The target was a DUF2867 domain-containing protein from Actinomycetes.

Target sequence: MTENSEMRPTTGSAAPVAFQQHDIDESIRAHSGMAAYDYADQFTIVTKAAASATPEEWARIALDEVAGTQGQVVWRVVLGLRLARRSAAGQVAGWPIVERGTTWITLGARSWLLSGRLVLEISDGTVSVGTFLRYESRLGGRVWAAVSPGHRRFAPELLNEATRILSARS

Starting minibinder sequence: MDKREEQLEFLEEMKEQAEKIKDPKKRKEFMNLLAFAYILYKNGDDESFYALMFGVKEDIIEVLKEEKQ

In silico complex, binder last:
């Protein structure tokens, strides 16, 4: 059960609200580096703050600061993803950096259950996060089916809160 | 017996079976999934609970069978 159908953003300067974008942008799909996947989604926020930070900075705020311990438990314990130590080089929130450019960053990790790619992309006043998964077993698919409703509830909140944090810094 | 009690018994039975797994890494991985199933139980998410538990049960049985060979 979601509350997306009941959100009614006001006109004017009300706080921006992230949303699920069901047509996944081709640029985000391409940056995933995952030609075949079993699951994909994208969440997008429209914000004046989009260009105020690099894709890596956005990803660190959303995935490290906002997702916090709850994110780490889901990734490391439930999904079993093999993540780096958060003090290591070449990672965001433990996720190894696969590739980065001026407008995007791609993170990747895998477990005994599934392989995953996260893409954060900044484009003309928007920030989007794409999630791409390939199931490594039938159990992986069942685990993700159980996790994904919560993921879809929390993903826009990560963007909302990251936007609030960045806006307050500027 | 009510549904909530049946769900807890299902969890306990699977924890007992997972504890028999000899490979400590596999044992931990299944125990982590059962801990997640407990969270789904607490939240009243019955559909996700049963979907996860049915898959975990099938795979635990398979692992135990392989370890006896």
């Amino acid at each position: 059960m979601t509350e997306n159908s009941e959100m009614r953003p006001t006109t004017g300067s009300a706080a921006p609200v992230a949303f699920q974008q069901h047509d996944i942008d081709e640029s985000i799909r391409a940056h995933s580096g995952m030609a075949a996947y079993d699951y994909a989604d994208q969440f997008t926020i429209v914000t004046k703050a989009a260009a105020s930070a690099t894709p890596e900075e956005w990803a660190r705020i959303a995935l490290d600061e906002v997702a916090g311990t709850q994110g780490q438990v889901v990734w490391r314990v439930v999904l079993g993803l093999r993540l780096a130590r958060r003090s290591a080089a070449g990672q965001v929130a433990g996720w190894p950096i696969v590739e980065r450019g001026t407008t995007w960053i791609t993170l990747g990790a895998r477990s005994w259950l599934l392989s995953g790619r996260l893409v954060l992309e900044i484009s003309d006043g928007t920030v989007s996060v794409g999630t791409f998964l390939r199931y490594e077993s039938r159990l992986g698919g069942r685990v993700w089916a159980a996790v994904s409703p919560g993921h879809r509830r929390f993903a826009p909140e990560l963007l909302n809160e990251a936007t609030r944090i960045l806006s307050a810094r500027s | 017996m009510d549904k909530r009690e049946e769900q807890l018994e299902f969890l306990e039975e699977m924890k007992e079976q997972a504890e028999k797994i000899k490979d400590p890494k596999k044992r931990k991985e299944f125990m982590n999934l059962l801990a997640f199933a407990y969270i789904l139980y607490k939240n009243g998410d019955d559909e996700s609970f049963y979907a996860l538990m049915f898959g975990v049960k099938e795979d635990i049985i398979e692992v135990l069978k392989e370890e006896k060979q």

All structures and binding outcomes described here were computed, and none was measured experimentally.

Trial 1 introduced L52N into the starting design, and the predicted affinity trailed far behind that of the parent. L52, on binder helix 3, had packed against target V143, whereas the mutant could not be placed on the target with confidence. Asparagine is similar to leucine in size but polar, and a valine side chain offers its amide no hydrogen-bonding partner, which probably made it costly to bury.

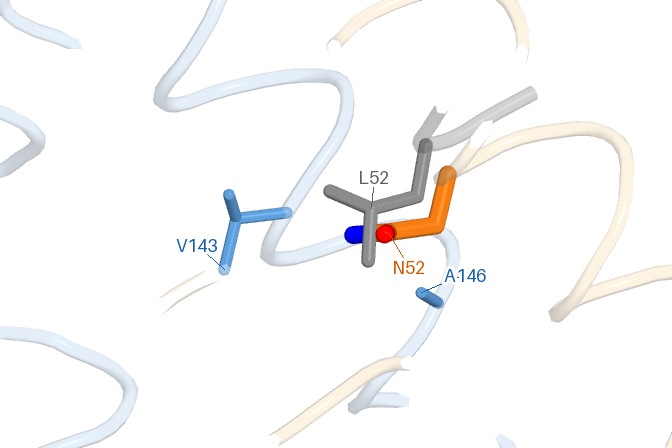
L52N near target V143 and A146, with the old side chain in gray, the new one in orange and target residues in blue. Throughout, dashed lines are the polar contacts of just the one model drawn; the text goes by what most predictions agree on, which may be fewer bonds.

With E58K in place in trial 2, predicted binding fell sharply. E58, also on helix 3, had formed a salt bridge with target R138, and no reliable complex was obtained with lysine. The charge reversal presumably replaced an attraction with a repulsion.

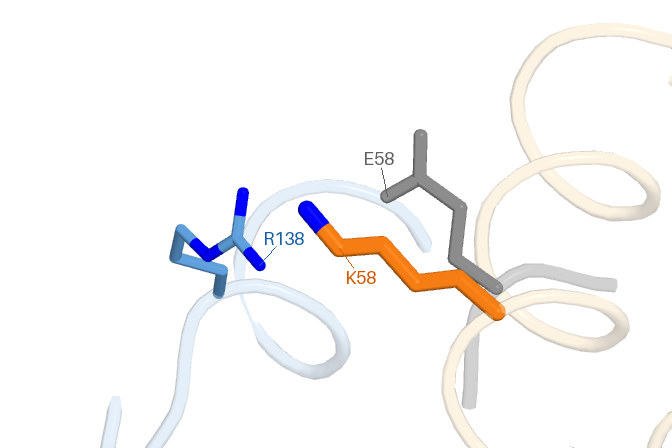
E58K shown with target R138.

With G55A in trial 3, the binder's modelled hold on the target loosened greatly. G55 lay on helix 3, just grazing target L139 and R142, and the mutant's binding mode was uncertain. Alanine normally stabilizes a helix better than glycine, so the loss suggested that the close approach to the target left little room for even a methyl group.

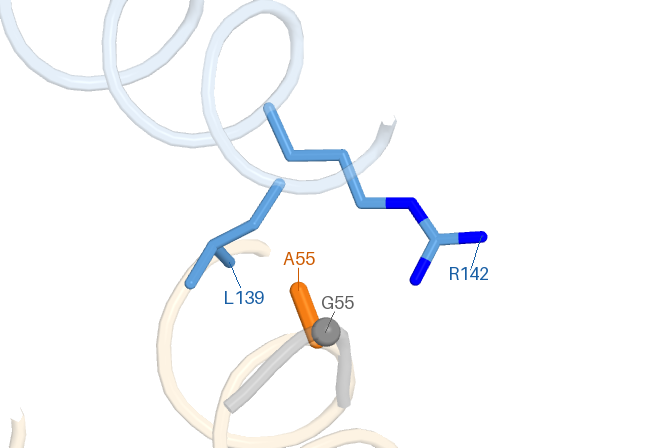
G55A shown with target L139 and R142.

Judged against the parent, L33Y in trial 4 conferred greatly diminished binding in the prediction. L33 projected from helix 2 into a hydrophobic patch formed by target W112, L139 and V143. The tyrosine variant had no well-defined position on the target, possibly because its ring was too large for this space or its hydroxyl lacked a partner.

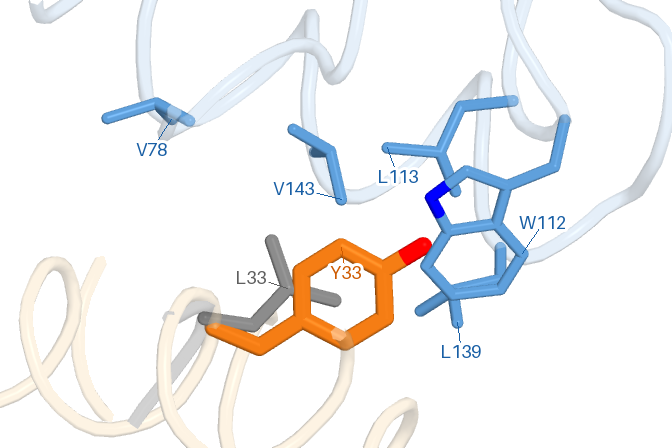
L33Y laid onto the parent's pose, with target V78, W112, L113, L139 and V143.

Trial 5 combined F36M, A51K and L52H, and the computed affinity was far below the parent's. F36 on helix 2 had packed against target V78, A146 and V147, A51 on helix 3 had made a backbone hydrogen bond to target R142, and L52 had rested on V143. No dependable pose emerged. Loss of the aromatic ring, a positive charge beside an arginine and a polar group against a valine could each have contributed, but their effects were not separable.

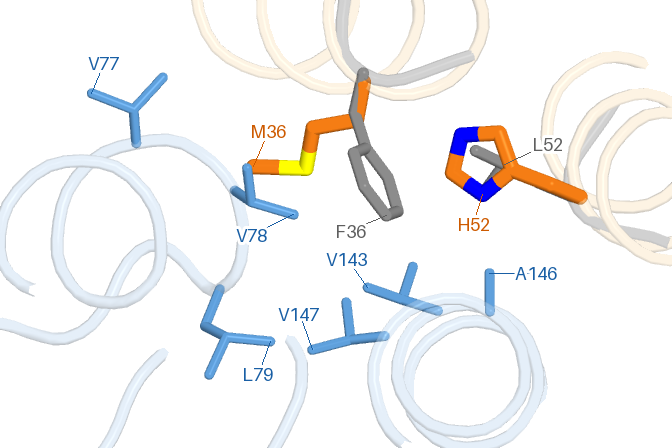
F36M and L52H laid onto the parent's pose, with target V77, V78, L79, V143, A146 and V147.

With E29R in place in trial 6, predicted binding rose markedly. Both the old and the new side chain, on helix 2, packed against W112 in a target loop, so the gain involved no new partner. Arginine can lay its positively charged guanidinium group over a tryptophan ring, a cation–π interaction unavailable to glutamate, and this was a plausible explanation. The E29R variant became the parent.

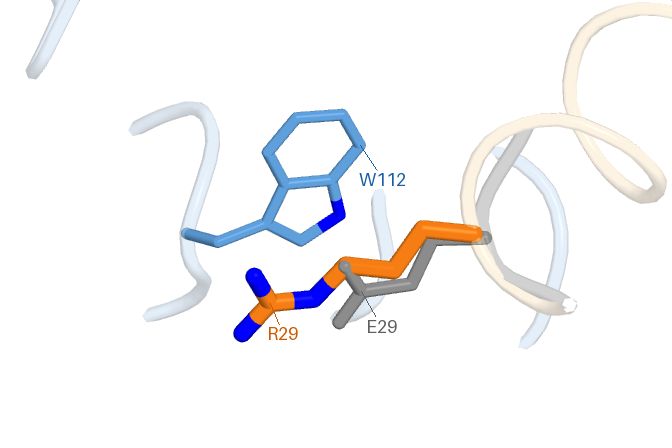
E29R shown with target W112.

With F54D in trial 7, the modelled hold on the target loosened. F54 on helix 3 had made no persistent target contact, and the aspartate only brushed target R142, without forming a salt bridge. The contacts did not explain the decline, although aspartate's low helix propensity may have played a part.

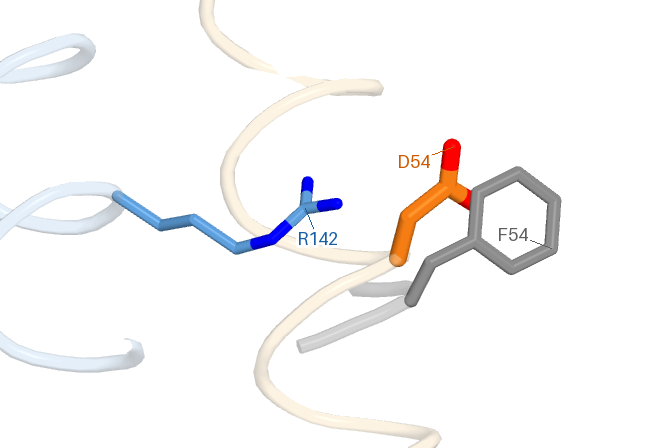
F54D shown with target R142.

Trial 8 tested G55A alongside R29, and relative to the parent it conferred much weaker predicted binding. Where glycine had lightly touched target L139 and R142, alanine packed against R142. The closer contact was evidently no benefit, consistent with the methyl group crowding the target helix.

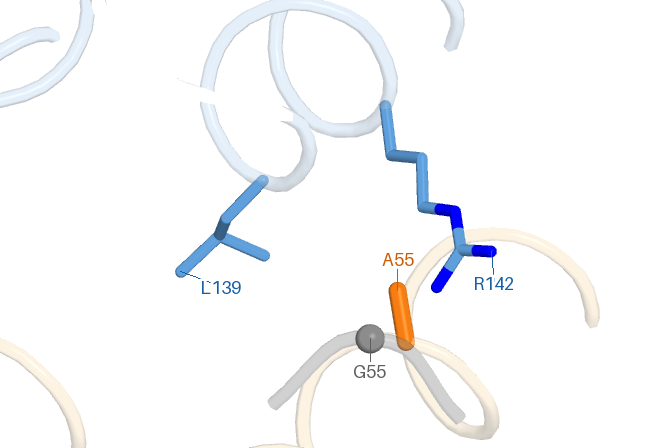
G55A shown with target L139 and R142.

The affinity computed for I21V in trial 9 fell far short of the parent's. The residue lay in a binder loop, and neither isoleucine nor valine made steady contact with the target. Any effect was presumably indirect, perhaps through poorer internal packing of the binder after the loss of one carbon.

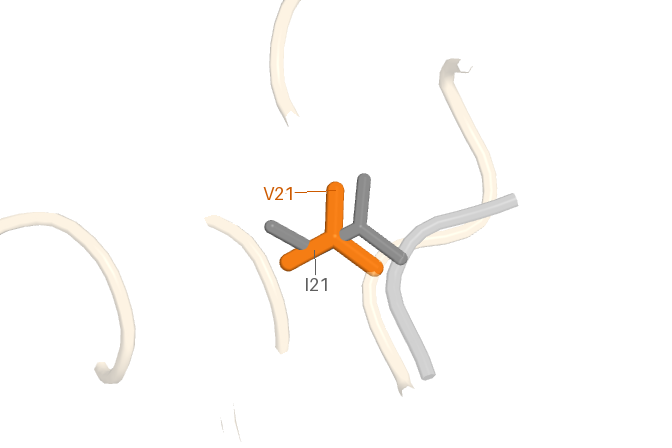
I21V, with no target residue close enough to be drawn.

With R29W in place in trial 10, predicted binding dropped steeply. R29 had packed against target W112, while the tryptophan variant could not be positioned reliably. A second aromatic ring was thus no substitute for arginine. Taken with the result for glutamate, this suggested that the site favored a flexible, positively charged side chain over an acidic or a bulky, rigid one.

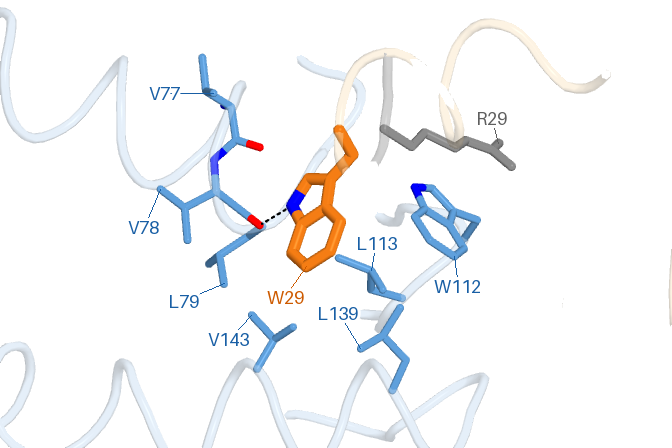
R29W shown with target V77, V78, L79, W112, L113, L139 and V143.

With F30L in trial 11, the binder's computed grip on the target slackened. F30 on helix 2 had packed against target W112, whereas leucine lost that contact and only skimmed target L139. The smaller side chain remained hydrophobic but apparently lacked the reach or the flat face needed to engage the tryptophan.

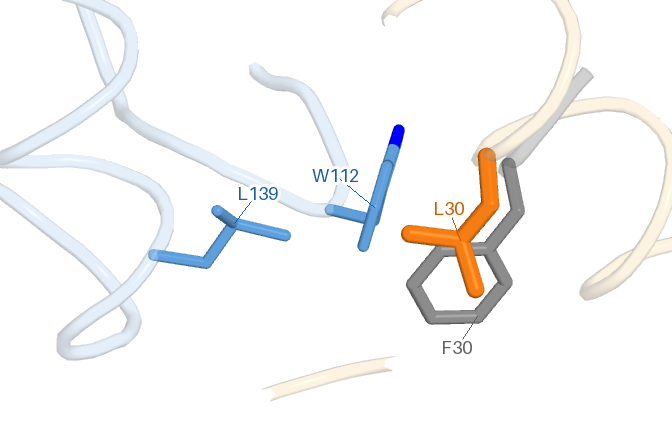
F30L shown with target W112 and L139.

Judged against the parent, E47K in trial 12 conferred improved binding in the prediction. Neither side chain at this helix 3 position made lasting contact with the target, so the contacts offered no explanation. One possibility was that lysine eased charge repulsion within an acidic stretch of the binder that included D45 and D46. E47K was carried forward with E29R.

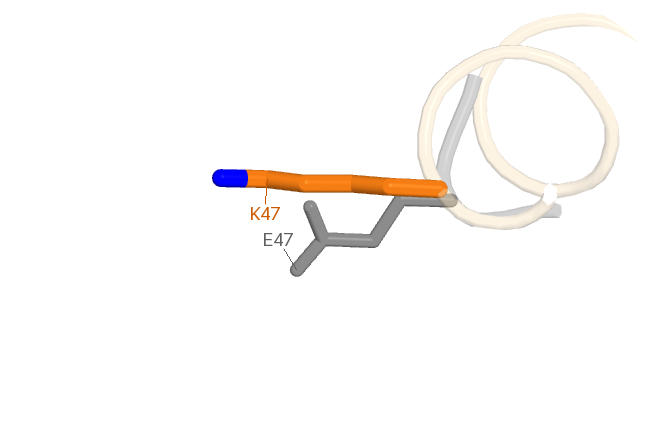
E47K, with no target residue near enough to be drawn.

Trial 13 applied I21V to this new parent, and the predicted affinity trailed the parent's. The loop residue again stayed clear of the target, but binder F30 lost its packing against target W112. This was compatible with I21 helping to position helix 2 from within the binder.

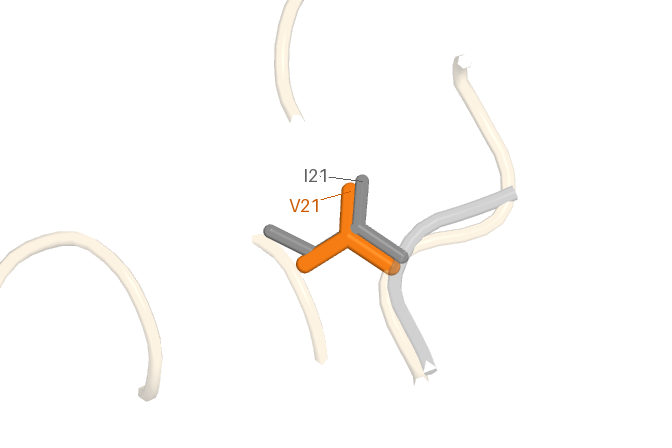
I21V, with no target residue within drawing range.

With F10Q, D45E and A51I in place in trial 14, predicted binding rose. Position 10, on helix 1, had no steady target contact before or after. In the loop preceding helix 3, D45 had not engaged the target, whereas the longer E45 formed a salt bridge with target R153. A51 had only grazed target R142 in the parent, while I51 packed against R142 and A145, probably because its larger nonpolar side chain could span them.

Elsewhere, binder F30 gained packing against target L139, L33 gained packing against V78, and S48 formed a hydrogen bond to the backbone of A146. The salt bridge and the added packing were both plausible sources of the improvement, but no mutation was tested alone. All three were retained in the new parent.

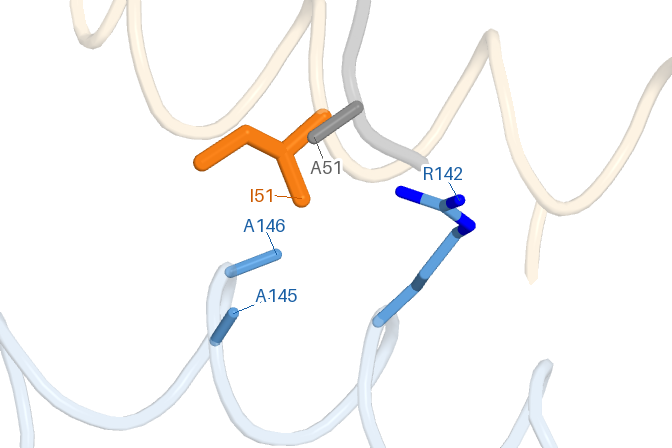
A51I shown with target R142, A145 and A146.

With G55A added to that parent in trial 15, the modelled hold on the target loosened greatly. Alanine again exchanged glycine's light contacts with target L139 and R142 for packing on R142. Binder I51 meanwhile lost its packing on R142, and L33 lost its packing on V78, suggesting that the methyl group disturbed the fit well beyond its own position.

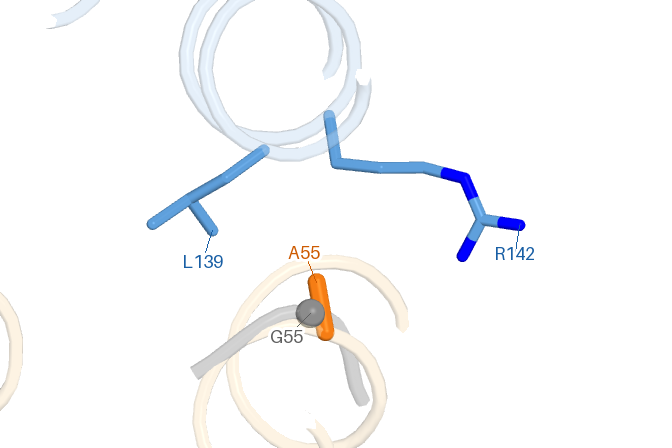
G55A shown with target L139 and R142.

Trial 16 combined Y41N, G55A and I60V, which conferred greatly diminished predicted binding relative to the parent. Positions 41 on helix 2 and 60 on helix 3 lacked steady target contacts in either form, while A55 pressed against target R142, which glycine had only brushed. Binder E58 gained a salt bridge with R142, but L33 lost its packing against V78. G55A could have accounted for the decline, given its effect alone on the same parent, and the contributions of the other two mutations remained unresolved.

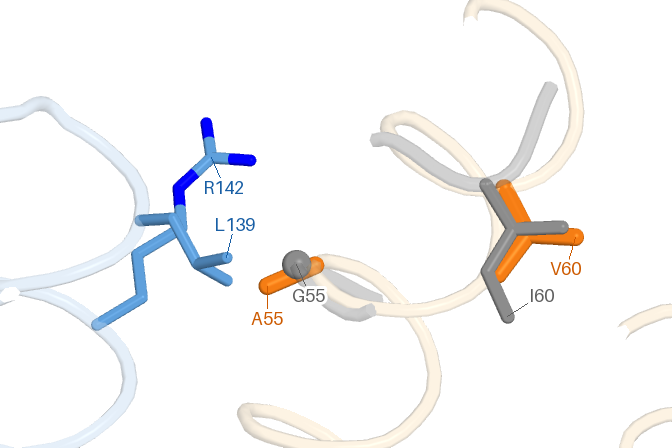
G55A and I60V shown with target L139 and R142.

The best design overall was that of trial 14, carrying F10Q, E29R, D45E, E47K and A51I. It was predicted to bind far better than the starting design, and its interface was modelled with confidence.

Final sequence: MDKREEQLEQLEEMKEQAEKIKDPKKRKRFMNLLAFAYILYKNGEDKSFYILMFGVKEDIIEVLKEEKQ

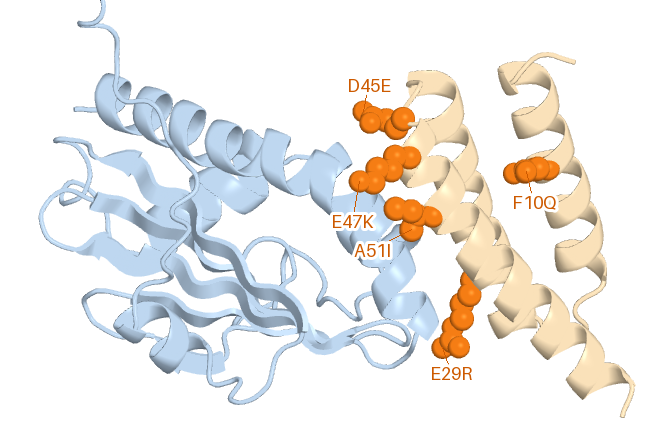
The final complex, with the target in pale blue, the binder in pale orange and the side chains that differ from the start as orange spheres.

For this target, the predictions favored a hydrophobic center supplied by binder helices 2 and 3. L33 packed against target V78, W112 and V143, F36 against V78, A146 and V147, and L52 against V143. Target W112 was best served by arginine at position 29 and phenylalanine at position 30, with F30 also reaching L139. Around this center, binder N32 met target V77, S48 bonded to the backbone of A146, F54 lay against R142, and D59 against L139. Glutamate at 45, paired with target R153, and isoleucine at 51, against R142 and A145, were favored as part of a combined change. Away from the interface, isoleucine at 21 and lysine at 47 were preferred.

The predictions argued most consistently for keeping glycine at position 55, where alanine was unfavorable in every background tested. They also disfavored a polar residue at 52, tyrosine at 33, tryptophan or glutamate at 29, leucine at 30 and aspartate at 54. Lysine at 58, near target R138, was likewise unfavorable, although the original salt bridge there was not among the final design's steady contacts.